The target is a fibronectin type-III domain of usherin: APQEVQPPVAKSLPSSLLLSWNPPKKANGIITQYCLYMDGRLIYSGSEENYIVTDLAVFTPHQFLLSACTHVGCTNSSWVLLYTAQLPPE

The starting binder is an antibody Fv, with VH and VL each numbered sequentially: VH: QITLKESGPTLVKPTQTLTLTCTFSGFSLDDDNIKVSWIRQPPGKALEWLASINFNDRTLNNPSLKSRLTVTKDTSKNQVVLTMTNMDPVDTATYYCAREVRDGPIIIPFDIWGQGTLVTVSS VL: DIQMTQSPSSLSTSVGDRVTITCRASQDIFDLLAWYQQKPGKAPKLLIYAADNLESGVASRFSGSGSGTDFTFTISSLQPEDVATYFCQQSLRRPYTFGQGTKLEIK

This is the structural model for those sequences.
Amino acid sequence: APQEVQPPVAKSLPSSLLLSWNPPKKANGIITQYCLYMDGRLIYSGSEENYIVTDLAVFTPHQFLLSACTHVGCTNSSWVLLYTAQLPPE
Amino acid sequence: QITLKESGPTLVKPTQTLTLTCTFSGFSLDDDNIKVSWIRQPPGKALEWLASINFNDRTLNNPSLKSRLTVTKDTSKNQVVLTMTNMDPVDTATYYCAREVRDGPIIIPFDIWGQGTLVTVSS
Amino acid sequence: DIQMTQSPSSLSTSVGDRVTITCRASQDIFDLLAWYQQKPGKAPKLLIYAADNLESGVASRFSGSGSGTDFTFTISSLQPEDVATYFCQQSLRRPYTFGQGTKLEIK
């Protein structure tokens, strides 16, 4: 199973989060998929190292967790809190 | 000072395998924020991304060329190697290696390029 | 694949003029767009990333704007050394794709 799985980072937009992550340095095998959870709910499963969440409220926090999997098993990152951006002043 | 330089044959016959080496300095592929990519440009045509490789040997290949491309690295020598099988005259192009850097949440694509090497595929 | 369509394909204008080049993506790429300059026989040089961020060491007459699908590259006052081909590139999704280029000349 992978070790030291890091949580995602985000580029924050007012209604979107552009999430990305690096593979774990200690994958202990071939990574077969990533699973991304937002506020406890699975929102992405696949082999890409990024995901875009749209239709979010402005300046609102969401908790994210990344799981990285090999054919042997999956390992979770810690949770991270990521905010959508504020709207520019008018 | 950050540099990349492509090396390898400049003339290849159809059906042969091309092997190009990108030698770089001023950074390391042990940095998990860095990828090295191969990009080609046929004469007078648009650039075409071929493949990228990162610190843990994960490669991402252009699907249109997936079965023909292999990218490997030797981090101790600061080298990335492209292997492309079954060359054809349409593969005649200048081949570049370039780096991509992630700076926090921002990705800076292809901020430094090698000088390029022209590969001609001809009988 | 995400197609990148540049216009115009070529442009001839005078020193000191404002130059505008556009790039359109076939789907929303947010601001994940870069602009490159390529002089004959040379590798591309990154000018702008993330739609509007000027790369270090790049002259301030170069600028970019846009988000979503429509992007604009501007040279505020054309200089003789700006004769080159200019390319946009999306970095949202593999395969990364480039525009066909805009060849800029001085009349």

All structures and binding effects here are computed by a model, not measured.

## Trial 1: VH N56Y

VH N56, in CDR-H2, rests against target P23. With tyrosine in its place, the complex is predicted to be far looser than with the starting design. The model finds no reliable pose, so contacts cannot explain the result, though the ring may be too bulky here. The change is dropped.

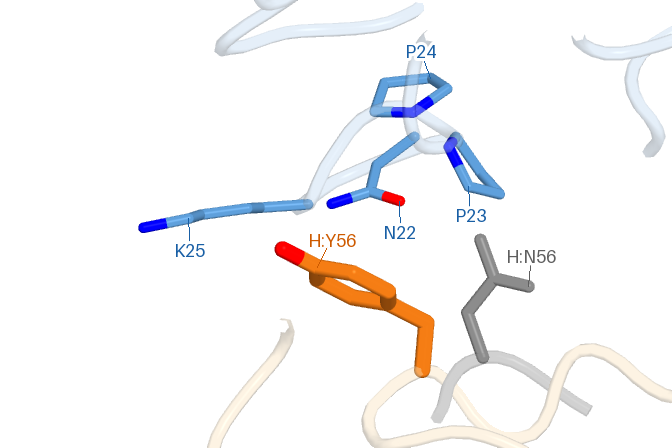
VH N56Y beside target N22 to K25, with the old side chain in gray, the new one in orange and target residues in blue. In every panel, a dashed line is a polar contact in that particular model; a bond that most other predictions lack is treated as absent in the text.

## Trial 2: VH L60W

VH L60, also in CDR-H2, has no consistent contact with the target. Tryptophan here is expected to improve binding. It only brushes target E48 and E49, while VH N56 leaves target P23. The larger ring plausibly reaches a surface that leucine cannot, and the change is carried forward.

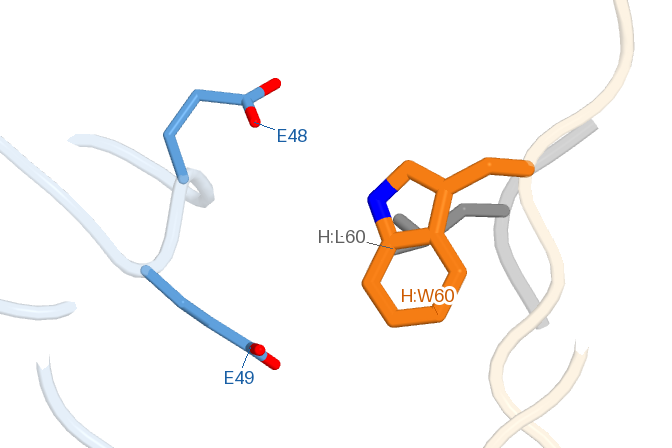
VH L60W with target E48 and E49.

## Trial 3: VL D31N

VL D31, in CDR-L1, forms a salt bridge with target K11. Under VL D31N, predicted affinity falls sharply from the best design so far. No dependable pose emerges, but asparagine removes the charge and probably offers nothing in return. The aspartate stays.

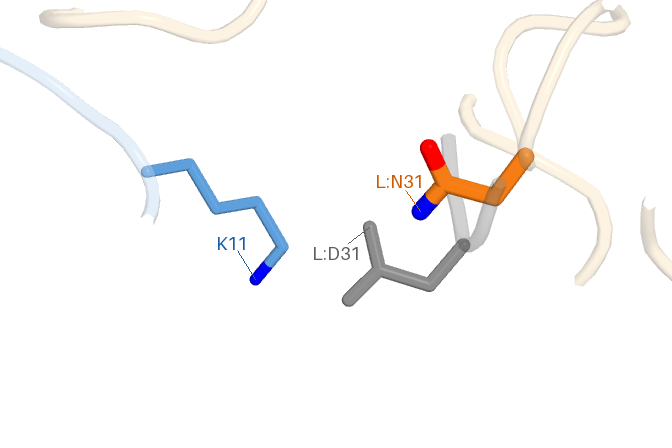
VL D31N with target K11.

## Trial 4: VH D31N + VH D32N

In CDR-H1, VH D31 makes no lasting contact, while VH D32 lies against target N22 and K25 and hydrogen-bonds to N22 through its own backbone. Turning both into asparagine gives a predicted improvement over the best design so far.

VH N31 remains unengaged. VH N32 keeps the packing and now bonds to the backbone of target P23. VH N56 gains contact with target I30 and hydrogen bonds to the backbone of G29 and I31, although VH D30, N33 and R58 each lose a bond. The new backbone bonds may drive the gain, but neither change can be credited alone. Both are kept.

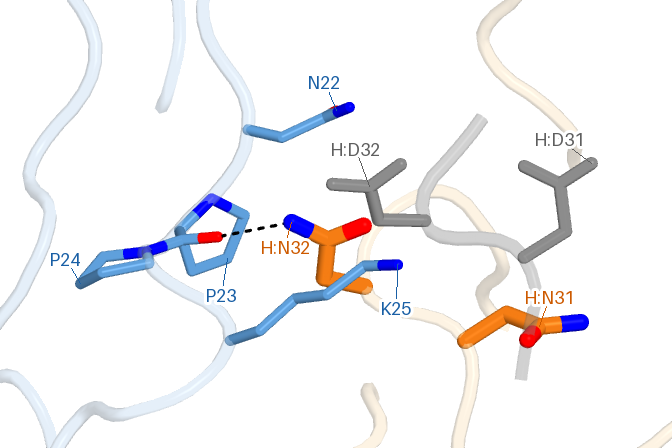
VH D31N + VH D32N with target N22 to K25.

## Trial 5: VH R102H + VL L92H

VH R102, in CDR-H3, hydrogen-bonds to target S20 and N22 and leans on S20 and W21. VL L92, in CDR-L3, touches target I52. With histidine at both positions, the modelled complex is looser than with the best design so far.

VL H92 still meets target I52, but VH H102 only grazes target N22 and E49. A new backbone bond from VH G104 to target S20 apparently cannot compensate. Losing arginine's reach is a plausible cause, though it is not tested alone. Neither change is kept.

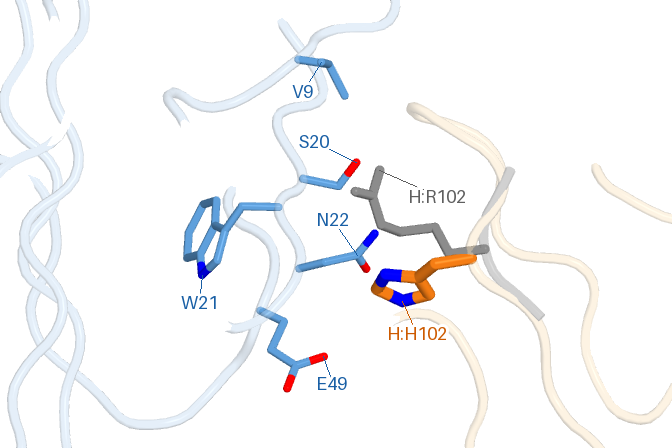
VH R102H with target S20, W21, N22 and E49.

## Trial 6: VH F55S

VH F55, in CDR-H2, sits against target P23 and K25. Trading its ring for serine is expected to improve binding. The serine hardly reaches target P23, but VH N56 now settles against that proline, and VH N32 and N33 gain hydrogen bonds to target N22. VH R102 lets go of target S20. The smaller residue may give its neighbors room to fit better, and it joins the best design so far.

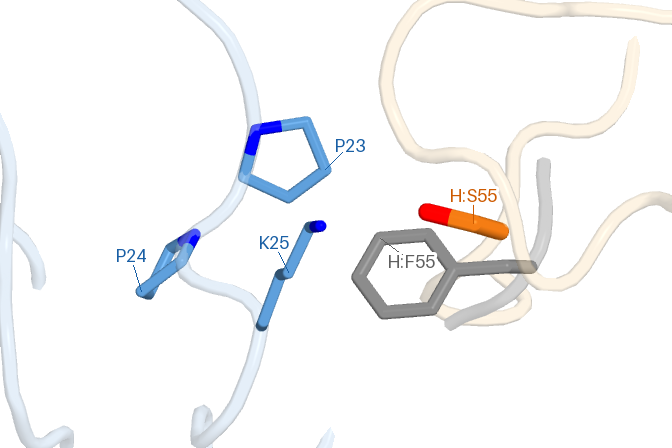
VH F55S with target P23, P24 and K25.

## Trial 7: VH R58Y + VL D31F

VH R58, in CDR-H2, hydrogen-bonds to target S47, and VL D31 pairs with target K11. With aromatic rings replacing both, predicted affinity drops steeply.

The pose shifts, placing VH Y58 against target P23 and I31, and VL F31 against target K11, L13 and L18. The salt bridge to target K11 goes, as does one between VH K35 and target E49. The new packing probably fails to repay the lost polar contacts. The pair is discarded.

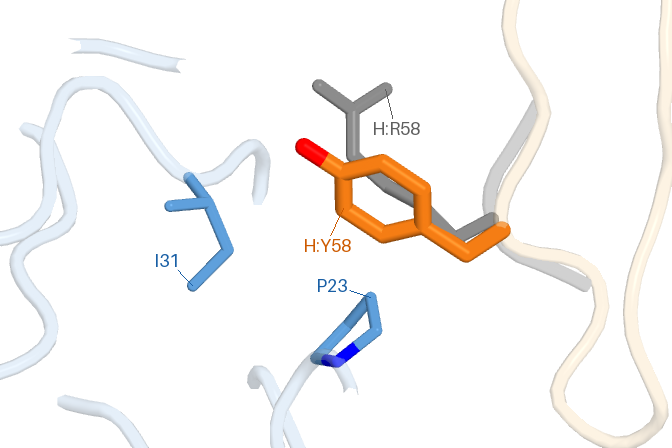
VH R58Y with target P23 and I31, the old binder overlaid on the new pose.

## Trial 8: VH N56S

VH N56 now nestles against target P23, I30 and I31 and bonds to the backbone of G29 and I31. With serine there, the complex is predicted to be looser than with the best design so far. Serine just skims target P23, and neighboring VH D57 loses target I30. The side chain seems too short to reach the target's backbone, so asparagine stays.

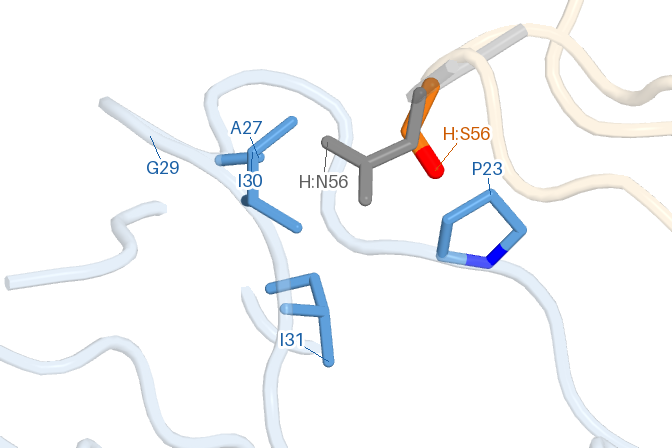
VH N56S with target P23, G29, I30 and I31.

## Trial 9: VH N33D + VH W60L

VH N33, in CDR-H1, hydrogen-bonds to target N22, and VH W60 rests on target E49. Together, the two changes are expected to weaken binding greatly.

VH D33 keeps the bond, but VH L60 has no stable contact. VH N56 slips from target G29, I30 and I31 toward P24 and A27. Trial 2 makes the lost tryptophan the likelier cause, though the added charge may contribute. Both changes are dropped.

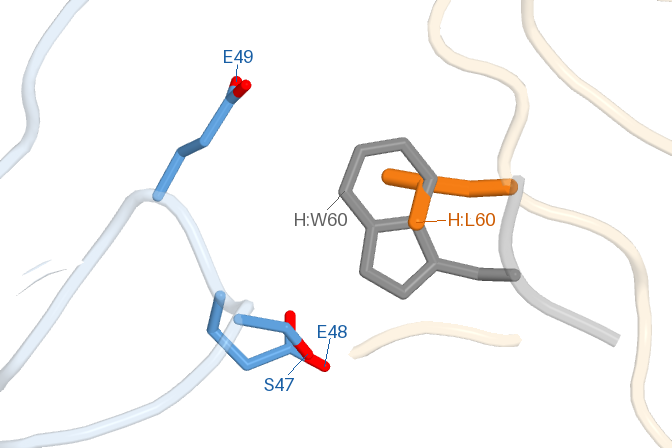
VH W60L with target S47, E48 and E49.

## Trial 10: VL D31R

This change reverses the charge of VL D31, the salt-bridge partner of target K11. Computed affinity goes down by a wide margin. Arginine puts a positive charge close to the lysine, presumably turning attraction into repulsion, and it is not kept.

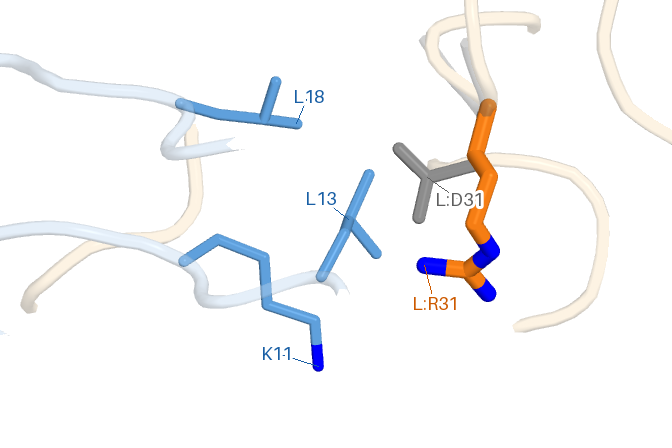
VL D31R with target K11, L13 and L18.

## Trial 11: VH N56T

Threonine replaces VH N56, which touches target P23 and holds the loop from G29 to I31. The affinity prediction is a decline from the best design so far. Threonine meets target P23 and A27 but makes none of the backbone bonds, and VH D57 again loses target I30. A short hydroxyl side chain seems a poor substitute for the amide, which stays.

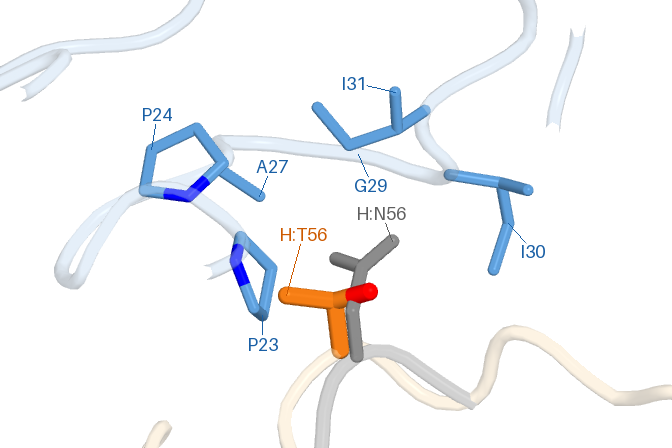
VH N56T with target P23, A27 and G29 to I31.

## Trial 12: VH N56Y + VL L92I

VH N56 bonds to the backbone of target G29 and I31, while VL L92 contacts target I52. With both changes, the modelled complex is far looser than with the best design so far.

VL I92 keeps its contact. VH Y56 lies on target P23 and I31 and hydrogen-bonds to target Y34 and E49, but the backbone bonds are gone. Tyrosine is the likelier culprit, since it also fares badly alone in trial 1. Neither change is kept.

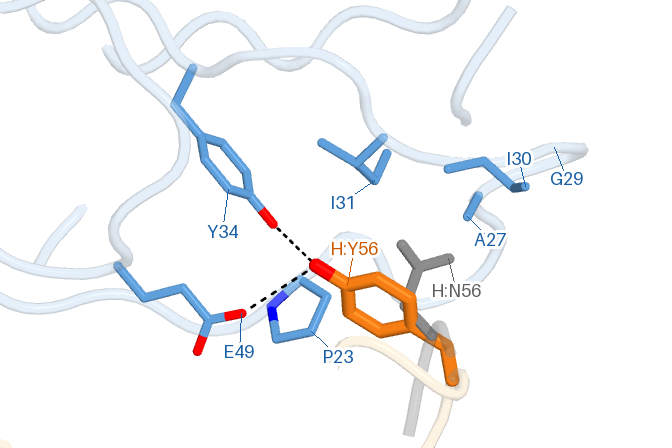
VH N56Y with target P23, G29, I31, Y34 and E49.

## Trial 13: VH N32Y

VH N32 fits against target N22, P23 and K25, bonding to N22 and the backbone of P23. Tyrosine here is expected to weaken binding. It still touches target N22 and K25, but swaps those bonds for one to the K25 backbone, and VH N56 loses target I30. The compact amide probably suits this loop better, and it remains.

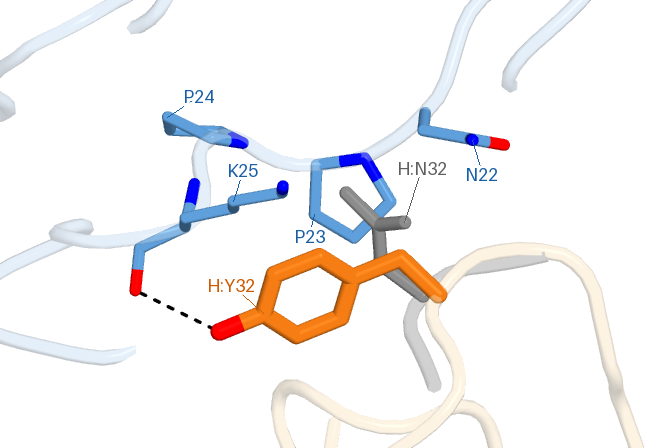
VH N32Y with target N22 to K25.

## Trial 14: VL D31M

Methionine takes the place of VL D31, opposite target K11. Predicted affinity holds roughly steady. The salt bridge is gone, but methionine lies along target K11 and L18, so flexible hydrophobic packing may make up for the charge pair. With no clear gain, the best design so far keeps its aspartate.

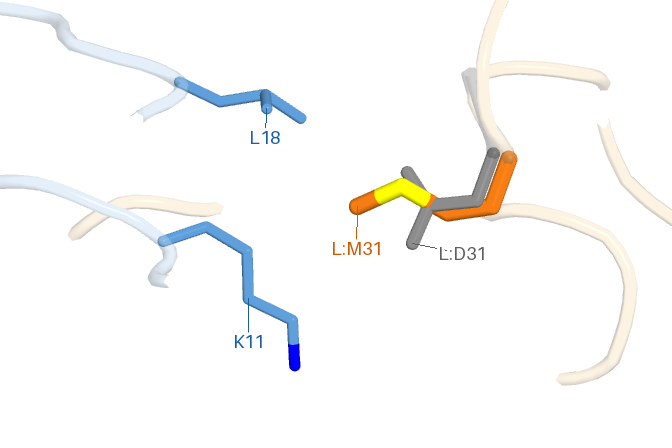
VL D31M with target K11 and L18.

## Trial 15: VH W60K + VL D31Q

VH W60 lies against target E49, and VL D31 pairs with target K11. Under these two changes, predicted affinity goes down sharply.

VH K60 bonds to target S47 and forms a salt bridge with target E48, but VL Q31 scarcely meets target K11, and VH N56 loses its hold on target G29 to I31. The losses seem to outweigh the new bonds, though the two changes cannot be separated. Both are dropped.

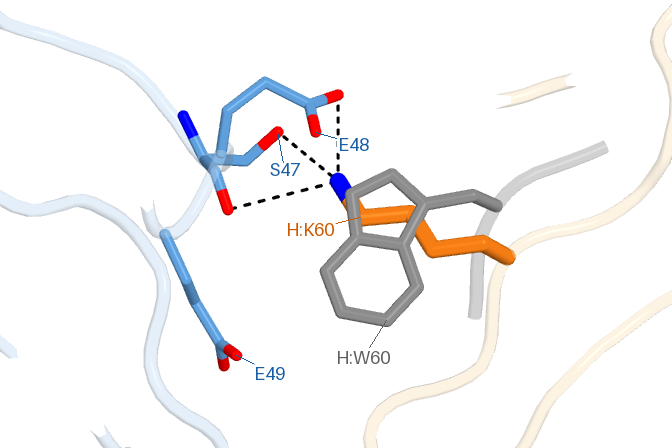
VH W60K with target S47, E48 and E49.

## Trial 16: VH W60S

Serine replaces VH W60, the ring resting on target E49. The prediction is a large decline in affinity from the best design so far. Serine finds no lasting contact, and VH N56 moves from target G29 and I30 toward the backbone of P24. Similar slippage accompanies every replacement of this tryptophan, suggesting that it helps position CDR-H2. The change is not kept.

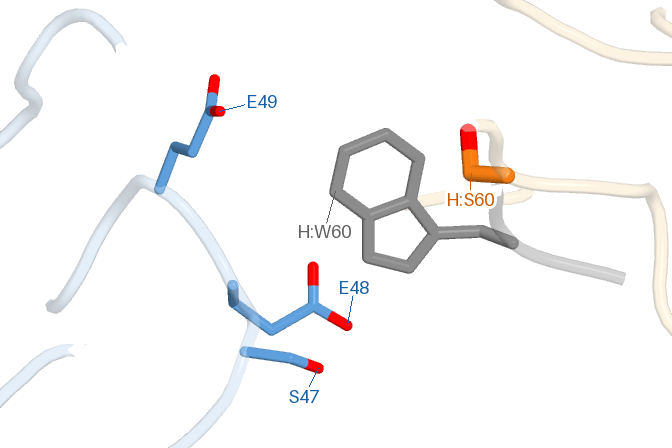
VH W60S with target S47, E48 and E49.

## The final design

The overall best design comes from trial 6 and carries VH D31N + VH D32N + VH F55S + VH L60W. It is predicted to bind far better than the starting design, with a confidently modelled interface.

Its sequence is: VH: QITLKESGPTLVKPTQTLTLTCTFSGFSLDNNNIKVSWIRQPPGKALEWLASINSNDRTWNNPSLKSRLTVTKDTSKNQVVLTMTNMDPVDTATYYCAREVRDGPIIIPFDIWGQGTLVTVSS VL: DIQMTQSPSSLSTSVGDRVTITCRASQDIFDLLAWYQQKPGKAPKLLIYAADNLESGVASRFSGSGSGTDFTFTISSLQPEDVATYFCQQSLRRPYTFGQGTKLEIK

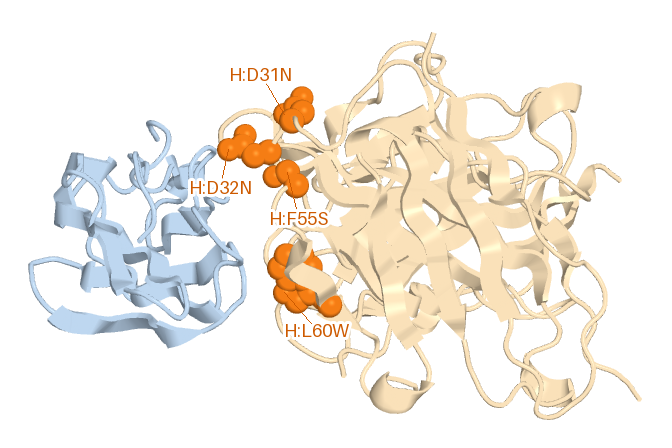
The final complex, with the target in pale blue, the binder in pale orange and side chains that differ from the start as orange spheres.

## What this target wants

The predictions favor compact amides against the target loop from N22 to I31. VH N32 and N33 bond to target N22, and VH N56 reaches the backbone of target G29 and I31. Nearby, VH 55 does better as serine than as phenylalanine, whereas VH 60 benefits from a large tryptophan against target E49.

Around these, the modelled interface uses positive side chains: VH K35 and VL R94 pair with target E49 and E48, and VH R58 and R102 bond to target S47 and N22. Hydrophobic VL F30 and L92 cover the strand surface around target I52. Facing target K11, VL 31 does about equally well with aspartate's charge or methionine's packing.

The predictions argue against serine, threonine or tyrosine at VH 56, tyrosine at VH 32, leucine or serine at VH 60, and asparagine or arginine at VL 31. They also favor preserving the bonds to the target loop's backbone over trading them for new contacts elsewhere.